# Side-chain replacements in a minibinder against a Crossiella transcriptional regulator

The target was a winged helix-turn-helix transcriptional regulator from Crossiella.

Target sequence: MADNDDGWPHMAEISRKLAGEWVVPVLAVLSKGPLRYTRLASRIRHAGPESGRPEGERVLHDRTLTNTLRSMEARGLVRRHEIDSSVPPVVVYELTDAARSLIATMRSIGK

Starting minibinder: MKKTEKELYKLFKAGIKKAKKLAKKYKMSSEDYFYTLLRIFIYSLDDVGDEEAIKIFKKVLKELQ

Predicted starting complex, target first:
Amino acid sequence: MADNDDGWPHMAEISRKLAGEWVVPVLAVLSKGPLRYTRLASRIRHAGPESGRPEGERVLHDRTLTNTLRSMEARGLVRRHEIDSSVPPVVVYELTDAARSLIATMRSIGK
Amino acid sequence: MKKTEKELYKLFKAGIKKAKKLAKKYKMSSEDYFYTLLRIFIYSLDDVGDEEAIKIFKKVLKELQ
């Protein structure tokens, strides 16, 4: 076994240690553009395992996603705004410019 | 709880170095590598992520290219 694995947690363990196991899927989905909450939730729920999934058949409850998004907002990764004051209000989520720049860098260097 | 910039730099550098070696060893796709880098960034933050942490991560990525 390569010795570079000994001091760093397994990728699955890293995913479990994140507060809110859904941070990676949210970043991945929003990297493609802004989405209303319902579209974002649907994309995560129907994404295949390759999209940064939590392990197993994990159900994404709305409260869990909402709490994850609030945490990501506080971290400066996600921005939330309401389109208008219509009923019901339309809420849109998107990556901050800083998060977009980070993701673009990650994708370019990984080649 | 907040890490110093120096502590973040060290964590990011160690994580990215390991990710690069794993990516080579297992011939990871570009997409799998991208998700691995995302996880390292998120795991290394113990508190609110901010623009400074993002800047440091980008710096380490470029240095280890």
């Amino acid at each position: 076994m390569a010795d570079n694995d000994d001091g760093w947690p397994h990728m699955a363990e890293i995913s479990r240690k994140l507060a809110g196991e859904w941070v990676v899927p949210v970043l991945a989905v929003l990297s493609k553009g802004p989405l209303r909450y319902t579209r974002l939730a649907s994309r995560i729920r129907h994404a295949g395992p390759e999209s940064g999934r939590p392990e197993g058949e994990r159900v994404l409850h709305d409260r869990t996603l909402t709490n994850t998004l609030r945490s990501m907002e506080a971290r400066g990764l996600v921005r939330r705004h309401e389109i208008d004051s219509s009923v019901p209000p339309v809420v849109v989520y998107e990556l901050t410019d800083a998060a977009r720049s980070l993701i673009a860098t990650m994708r370019s260097i990984g080649k | 709880m907040k890490k110093t910039e120096k502590e973040l730099y060290k964590l990011f550098k160690a994580g990215i170095k390991k990710a690069k070696k794993l990516a080579k060893k297992y011939k990871m796709s570009s997409e799998d590598y991208f998700y691995t880098l995302l996880r390292i960034f998120i795991y290394s933050l113990d508190d609110v992520g901010d623009e400074e942490a993002i800047k440091i991560f980008k710096k380490v990525l470029k240095e280890l290219q």

All structures and changes in binding were computed, not measured.

## Round 1: Y33I+Y35F

The prediction for Y33I+Y35F was that binding went down. In the binder's second helix, Y33 had rested on target G110, and Y35 on target V24, A28, S51 and G52. The variant lost a ring at one site and a hydroxyl at the other, but it could not be placed reliably, so the costly change went unidentified. The starting sequence remained the working design.

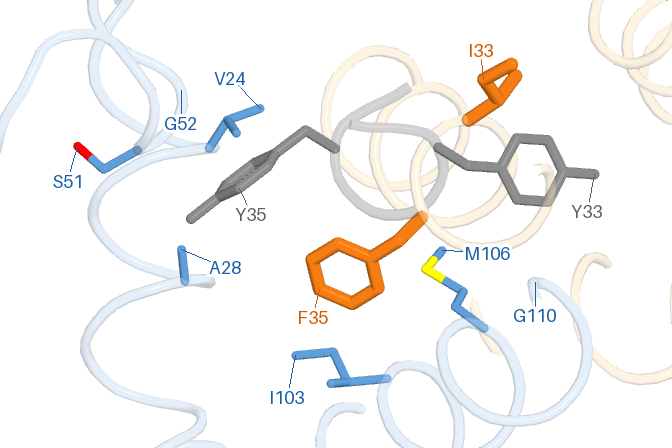
Y35F and Y33I are laid onto the earlier pose, with old side chains gray, new ones orange, and target V24, A28, S51, G52 and G110 blue. Each close-up shows one of several predicted models, with close polar atoms joined by dashes; the text counts only contacts that most of the models share.

## Round 2: S44T+L45F+D50V

The binder carrying S44T+L45F+D50V outperformed the working design in predicted binding. T44 reached target W8, whereas serine had no stable partner. Binder L45 and D50 had only grazed target R75; F45 now leaned against it, and V50 fitted against target R75, G76 and L77. Added nonpolar surface plausibly helped, though no single replacement could be credited. All three were carried forward.

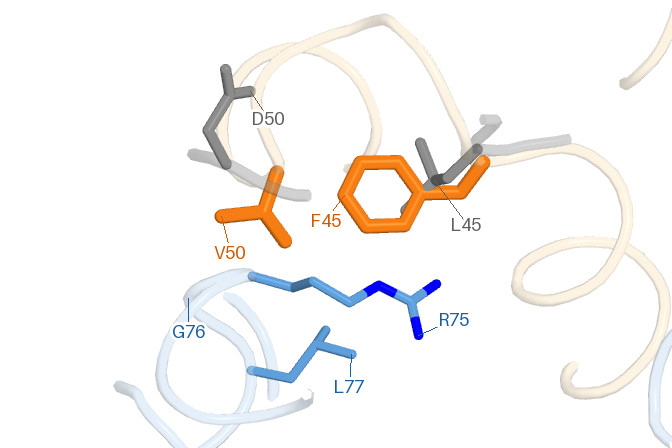
D50V and L45F appear beside target R75, G76 and L77.

## Round 3: L11M+L37Y+F57L

For the L11M+L37Y+F57L variant, predicted affinity fell far below that of the working design. Binder L11 had merely brushed target W8, but L37 and F57 had both pressed on target M106, with F57 also covering target L102. No dependable complex emerged. Enlarging one partner of the methionine while shrinking another may have spoiled the fit, and the set was dropped.

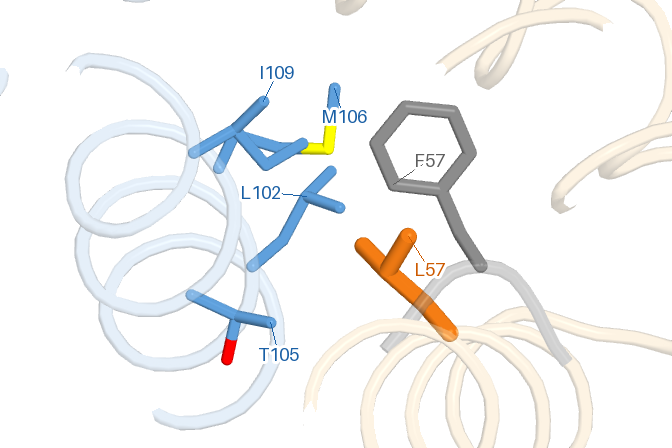
F57L is shown with target L102, T105, M106 and I109.

## Round 4: G15L+L22E+V50D

Following G15L+L22E+V50D, modelled binding was essentially unaltered. The binder nevertheless sat differently. L15 met target T105, M106 and I109, where glycine had only skimmed target W8, and E22 gave a previously idle position a hydrogen bond to target S101. Binder residue 50 left the patch around target R75 and scarcely reached target S15. The new arrangement offered no net advantage and was not kept.

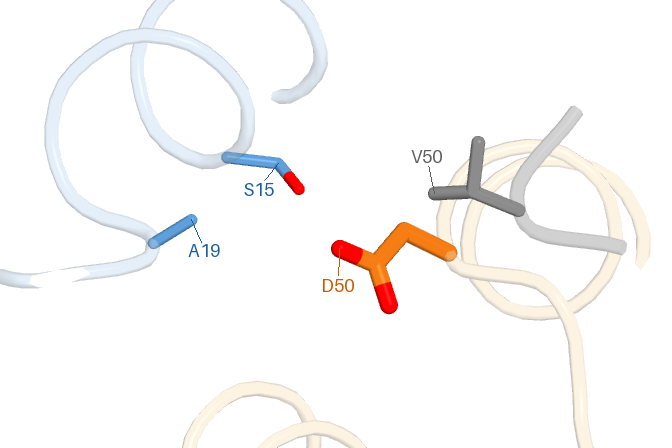
V50D is shown near target S15 and A19, with the old binder laid onto the new pose.

## Round 5: E31D+F34S+D46L

E31D+F34S+D46L was predicted to disfavor complex formation. Shortening binder E31 removed its salt bridge to target R107. The ring of F34 had covered target I103, M106 and R107, whereas S34 hydrogen-bonded to the backbone of target M106 and G110. The binder shifted, and its formerly unengaged position 46 met target L18. These gains apparently could not repay the lost ring and ion pair, so the working design stood.

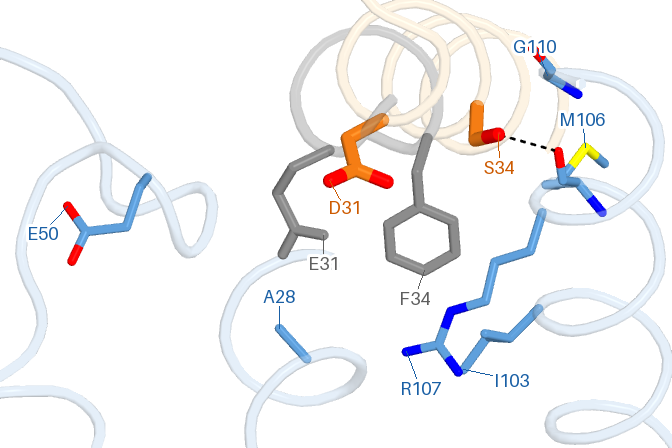
F34S and E31D appear with target I103, M106, R107 and G110.

## Round 6: S30D+D32K

For S30D+D32K, the computed verdict was that binding went up. Binder S30 had lightly touched target G110 and K111, and D30 formed a salt bridge with that lysine. Binder A23, M28 and Y33 also engaged it, although Y35 and Y43 lost some contacts. K32 had no lasting partner, but it removed an acid from near target E50. Better charge matching was a reasonable explanation, and both replacements were kept.

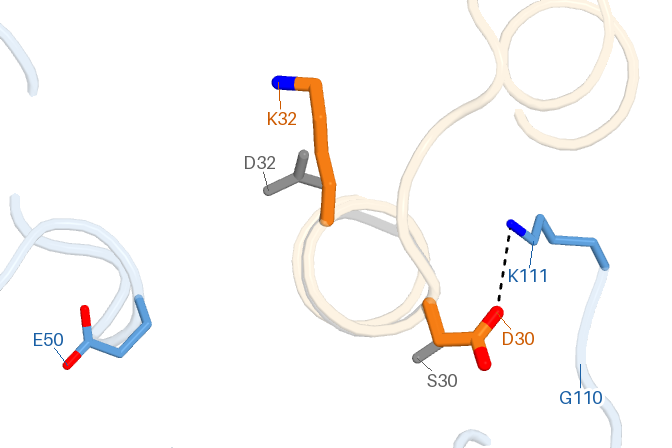
S30D and D32K are drawn with target E50, G110 and K111.

## Round 7: K20I+Q65S

With K20I+Q65S, the binder was predicted to underperform the working design. I20 gave up the lysine's faint contact with target G110 and K111. Binder Q65 had lain against target I109, which the shorter serine hardly reached. Binder L61 picked up that isoleucine, but the hold on the target's chain end may still have loosened. Neither replacement was retained.

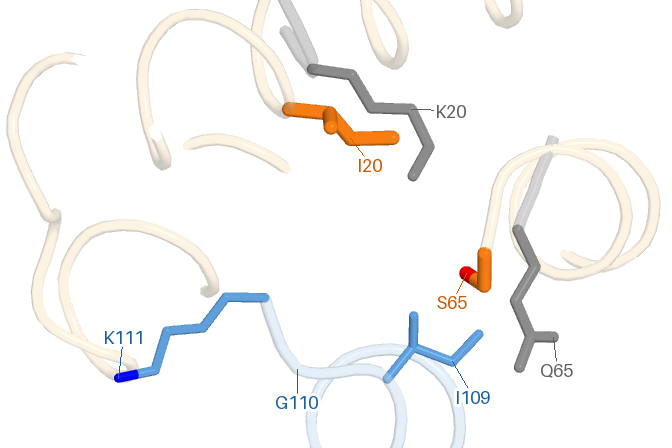
Q65S and K20I appear beside target I109, G110 and K111.

## Round 8: F57W+K58M

For the F57W+K58M variant, computed affinity fell relative to the working design. W57 kept contact with target M106, added I109 and hydrogen-bonded to T105, but left target L102. M58 retained only target T105, losing the lysine's contact with L102 and its hydrogen bond to S101. Those losses seemed to outweigh several gains across the interface, and the pair was discarded.

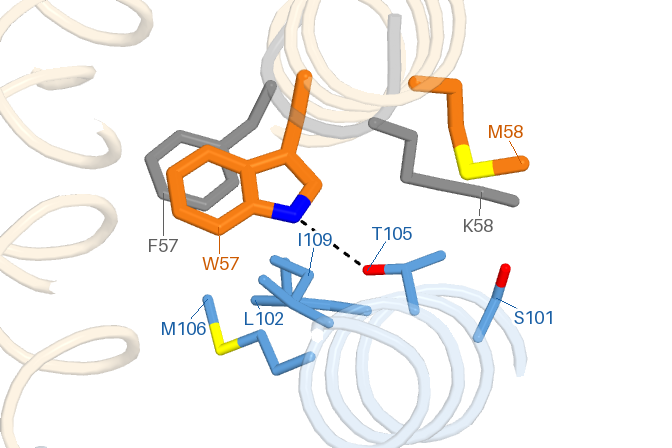
F57W and K58M are shown with target S101, L102, T105, M106 and I109.

## Round 9: A14K+Y43K

After A14K+Y43K, predicted binding was about the same. Binder position 14 had no regular partner in either form. Y43 had contacted target A12 and R16 and made a main-chain hydrogen bond with target S15, while K43 held nothing consistently. Those tyrosine contacts therefore appeared to contribute little. The working design went unchanged.

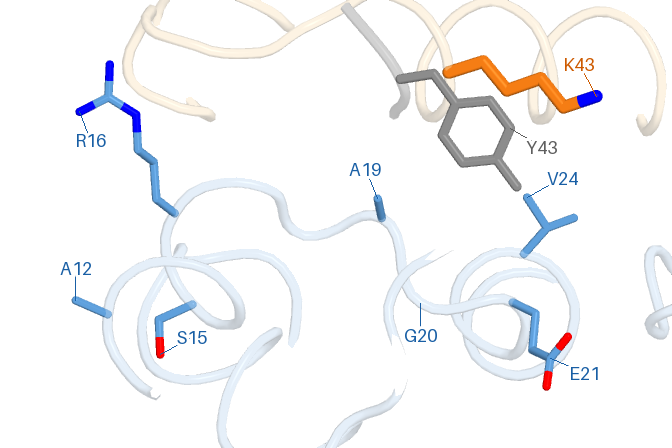
Y43K is drawn near target A12, S15 and R16.

## Round 10: L37W+L61I

L37W+L61I was expected to disfavor complex formation strongly. Both binder leucines had rested against target M106, and the variant found no credible binding position. A bulky indole, together with a side chain branched close to the helix backbone, may have distorted the fit around the methionine. Both leucines stayed.

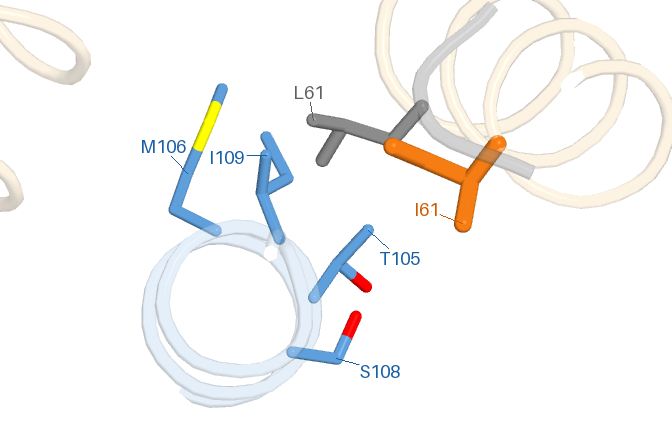
L61I appears with target T105, M106, S108 and I109.

## Round 11: K18R+I40E+Q65Y

The prediction for K18R+I40E+Q65Y was weaker binding. Binder position 18 remained unengaged, and Y65 met target I109 as glutamine had. E40, however, lost the isoleucine's contact with target W8, whose ring is a more natural partner for hydrocarbon than for a carboxylate. Packing around target L102 and M106 was also reshuffled, leaving the cause uncertain. The set was rejected.

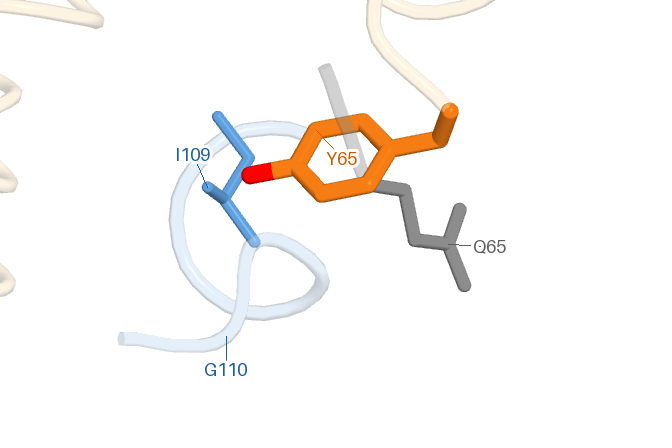
Q65Y is shown beside target I109 and G110.

## Round 12: S29Q+L38Y

The binder bearing S29Q+L38Y fell far short of the working design in modelled binding. Its loop residue S29 had only grazed target K111, whereas L38 had nestled among target V24, L27 and M106. Tyrosine was perhaps too large and polar for that hydrophobic site, though no trustworthy structure was obtained to show it. Neither replacement advanced.

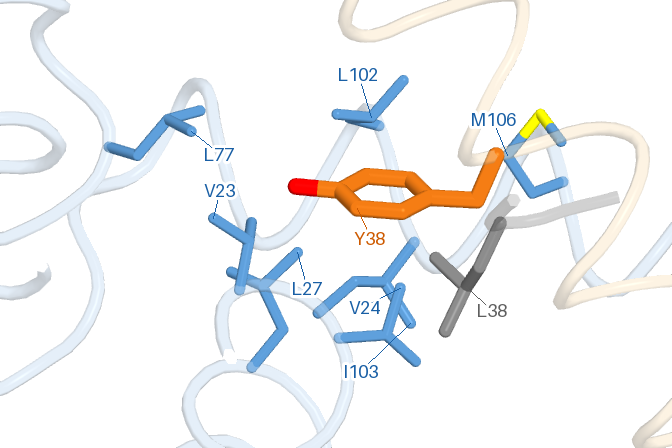
L38Y is drawn among target residues including V24, L27 and M106.

## Round 13: Y33S+Y43N

For the Y33S+Y43N variant, predicted affinity dropped below that of the working design. S33 lost the tyrosine's contacts with target G110 and K111, while N43 left target A12 and R16 and hydrogen-bonded to the backbone of target S15 and A19. The binder shifted, gaining contacts at target D5 and G7, as its A23, M28 and D30 all released target K111. Losing that cluster probably mattered most, and the pair was set aside.

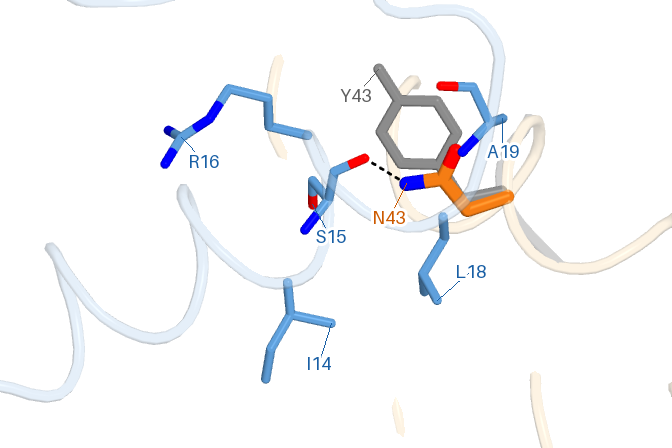
Y43N is shown near target S15, L18 and A19, with the old binder laid onto the new pose.

## Round 14: K3R+L37F+I42Y

Following K3R+L37F+I42Y, computed binding was greatly reduced. Binder K3 had made no stable contact, but L37 had met target M106, and I42 target V23 and L27. The variant could not be positioned with confidence and was dropped. Crowding by an aromatic at binder position 37 was again suspected, although Y42 could also have clashed.

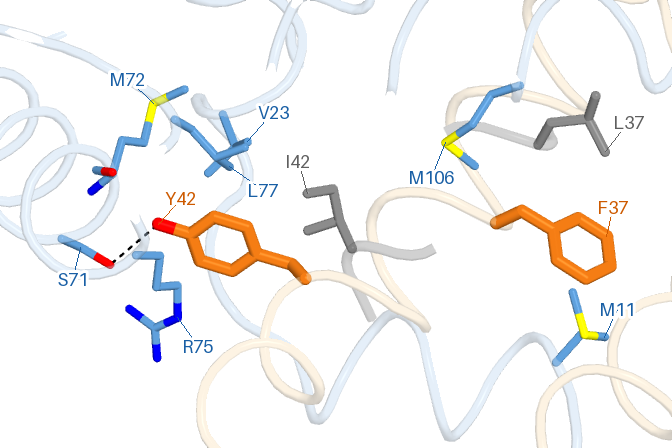
I42Y and L37F appear with target M11, V23, R75, L77 and M106.

## Round 15: G15F+K20W+I54V

G15F+K20W+I54V was predicted to hinder complex formation severely. Large rings replaced binder G15, which had skimmed target W8, and K20, which had skimmed target G110 and K111. Valine shortened a side chain that had lain against target A98 and L102. Without a reliable complex, crowding could not be told apart from lost packing. None of the three was kept.

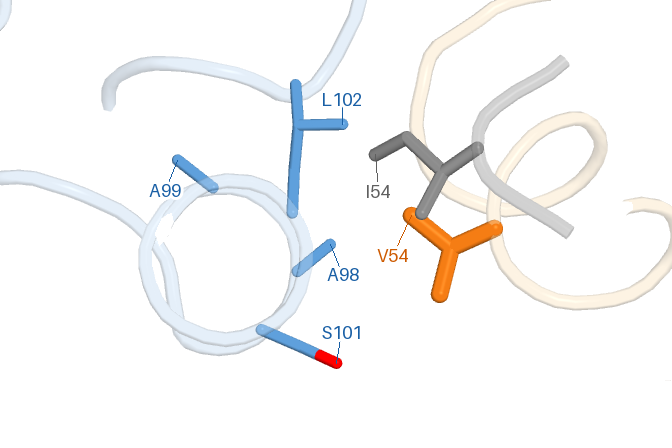
I54V is shown with target A98, A99, S101 and L102.

## Round 16: K18W+Y43W

The computed call for K18W+Y43W was that binding stayed roughly flat. W18 reached target W8 and M11, where the lysine had no persistent contact. W43 exchanged the tyrosine's partners for target H10, E13, I14 and K17. The contacts did not explain why the added aromatic surface brought no benefit, and the working design was retained.

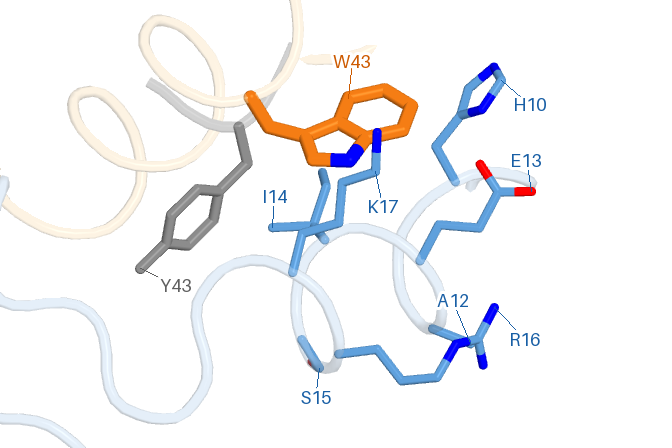
Y43W appears beside target H10, E13, I14 and K17.

## Round 17: K21H+V50W

Carrying K21H+V50W, the binder greatly underperformed the working design in predicted binding. Its position 21 had no steady partner before or after. W50 still touched target R75 and L77 but lost G76, and binder F45 parted from target R75. The indole was probably too bulky for a site that had accommodated valine, and the pair was discarded.

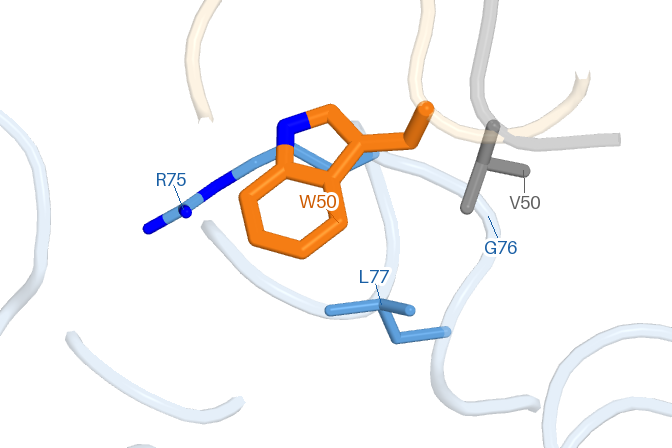
V50W is drawn with target R75, G76 and L77.

## Round 18: I42A+F45L

For the I42A+F45L variant, predicted affinity rose above that of the working design. Binder I42 had contacted target V23 and L27, whereas A42 met target L18. Restoring L45 traded the ring's contact with target R75 for glancing ones with target V23, R75 and L77. Binder V50 lost target G76, but binder L11 gained packing and a main-chain hydrogen bond with target W8, and binder A14 reached target D6. Smaller side chains may have let the first helix settle closer. Both replacements were kept.

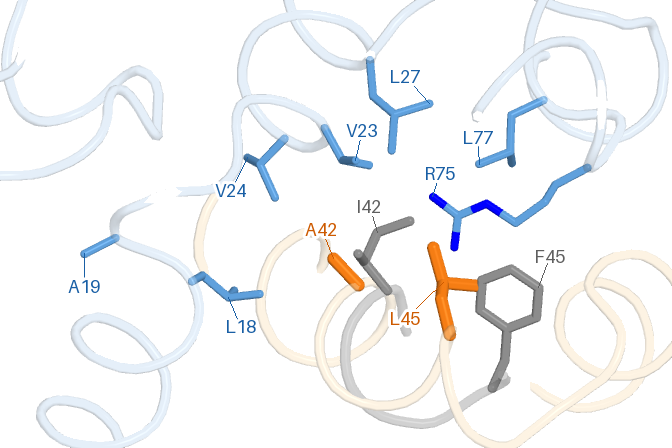
I42A and F45L appear with target L18, V23, L27, R75 and L77.

## The final design: S30D+D32K+I42A+S44T+D50V

Round 18 gave the best design overall, with a confidently modelled interface and predicted binding far better than at the start.

Final sequence: MKKTEKELYKLFKAGIKKAKKLAKKYKMSDEKYFYTLLRIFAYTLDDVGVEEAIKIFKKVLKELQ

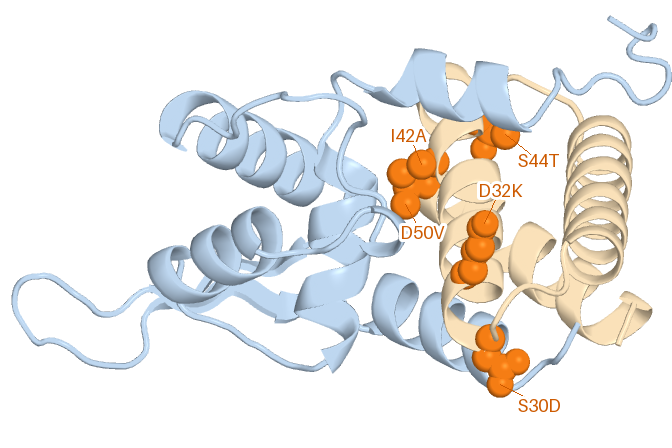
The whole final complex is shown with the target pale blue, the binder pale orange and side chains that differ from the start as orange spheres.

## What the predictions favored

Because replacements always came in groups, preferences at single positions remained inferences. The predictions favored keeping a hydrophobic face, binder F34, L37, L38, F41, I54, F57 and L61, against the target surface around L27, L102 and M106. Binder Y35 extended it toward target V24 and A28, and K58 added a hydrogen bond to target S101.

At the rim, they favored acids at binder positions 30 and 31, opposite target K111 and R107, with binder Y33 alongside. Modest side chains suited the remaining sites: binder I40 and T44 against target W8, A42 against target L18, and V50 against target R75 and L77. Binder position 45 did not need a ring, and position 43 accepted lysine or tryptophan with little net change.

The predictions argued against serine in place of the rings at binder positions 33 and 34, and against resizing F57. Most of all, they disfavored aromatic bulk at binder positions 37, 38 and 50, which accompanied a large predicted loss every time it was tried.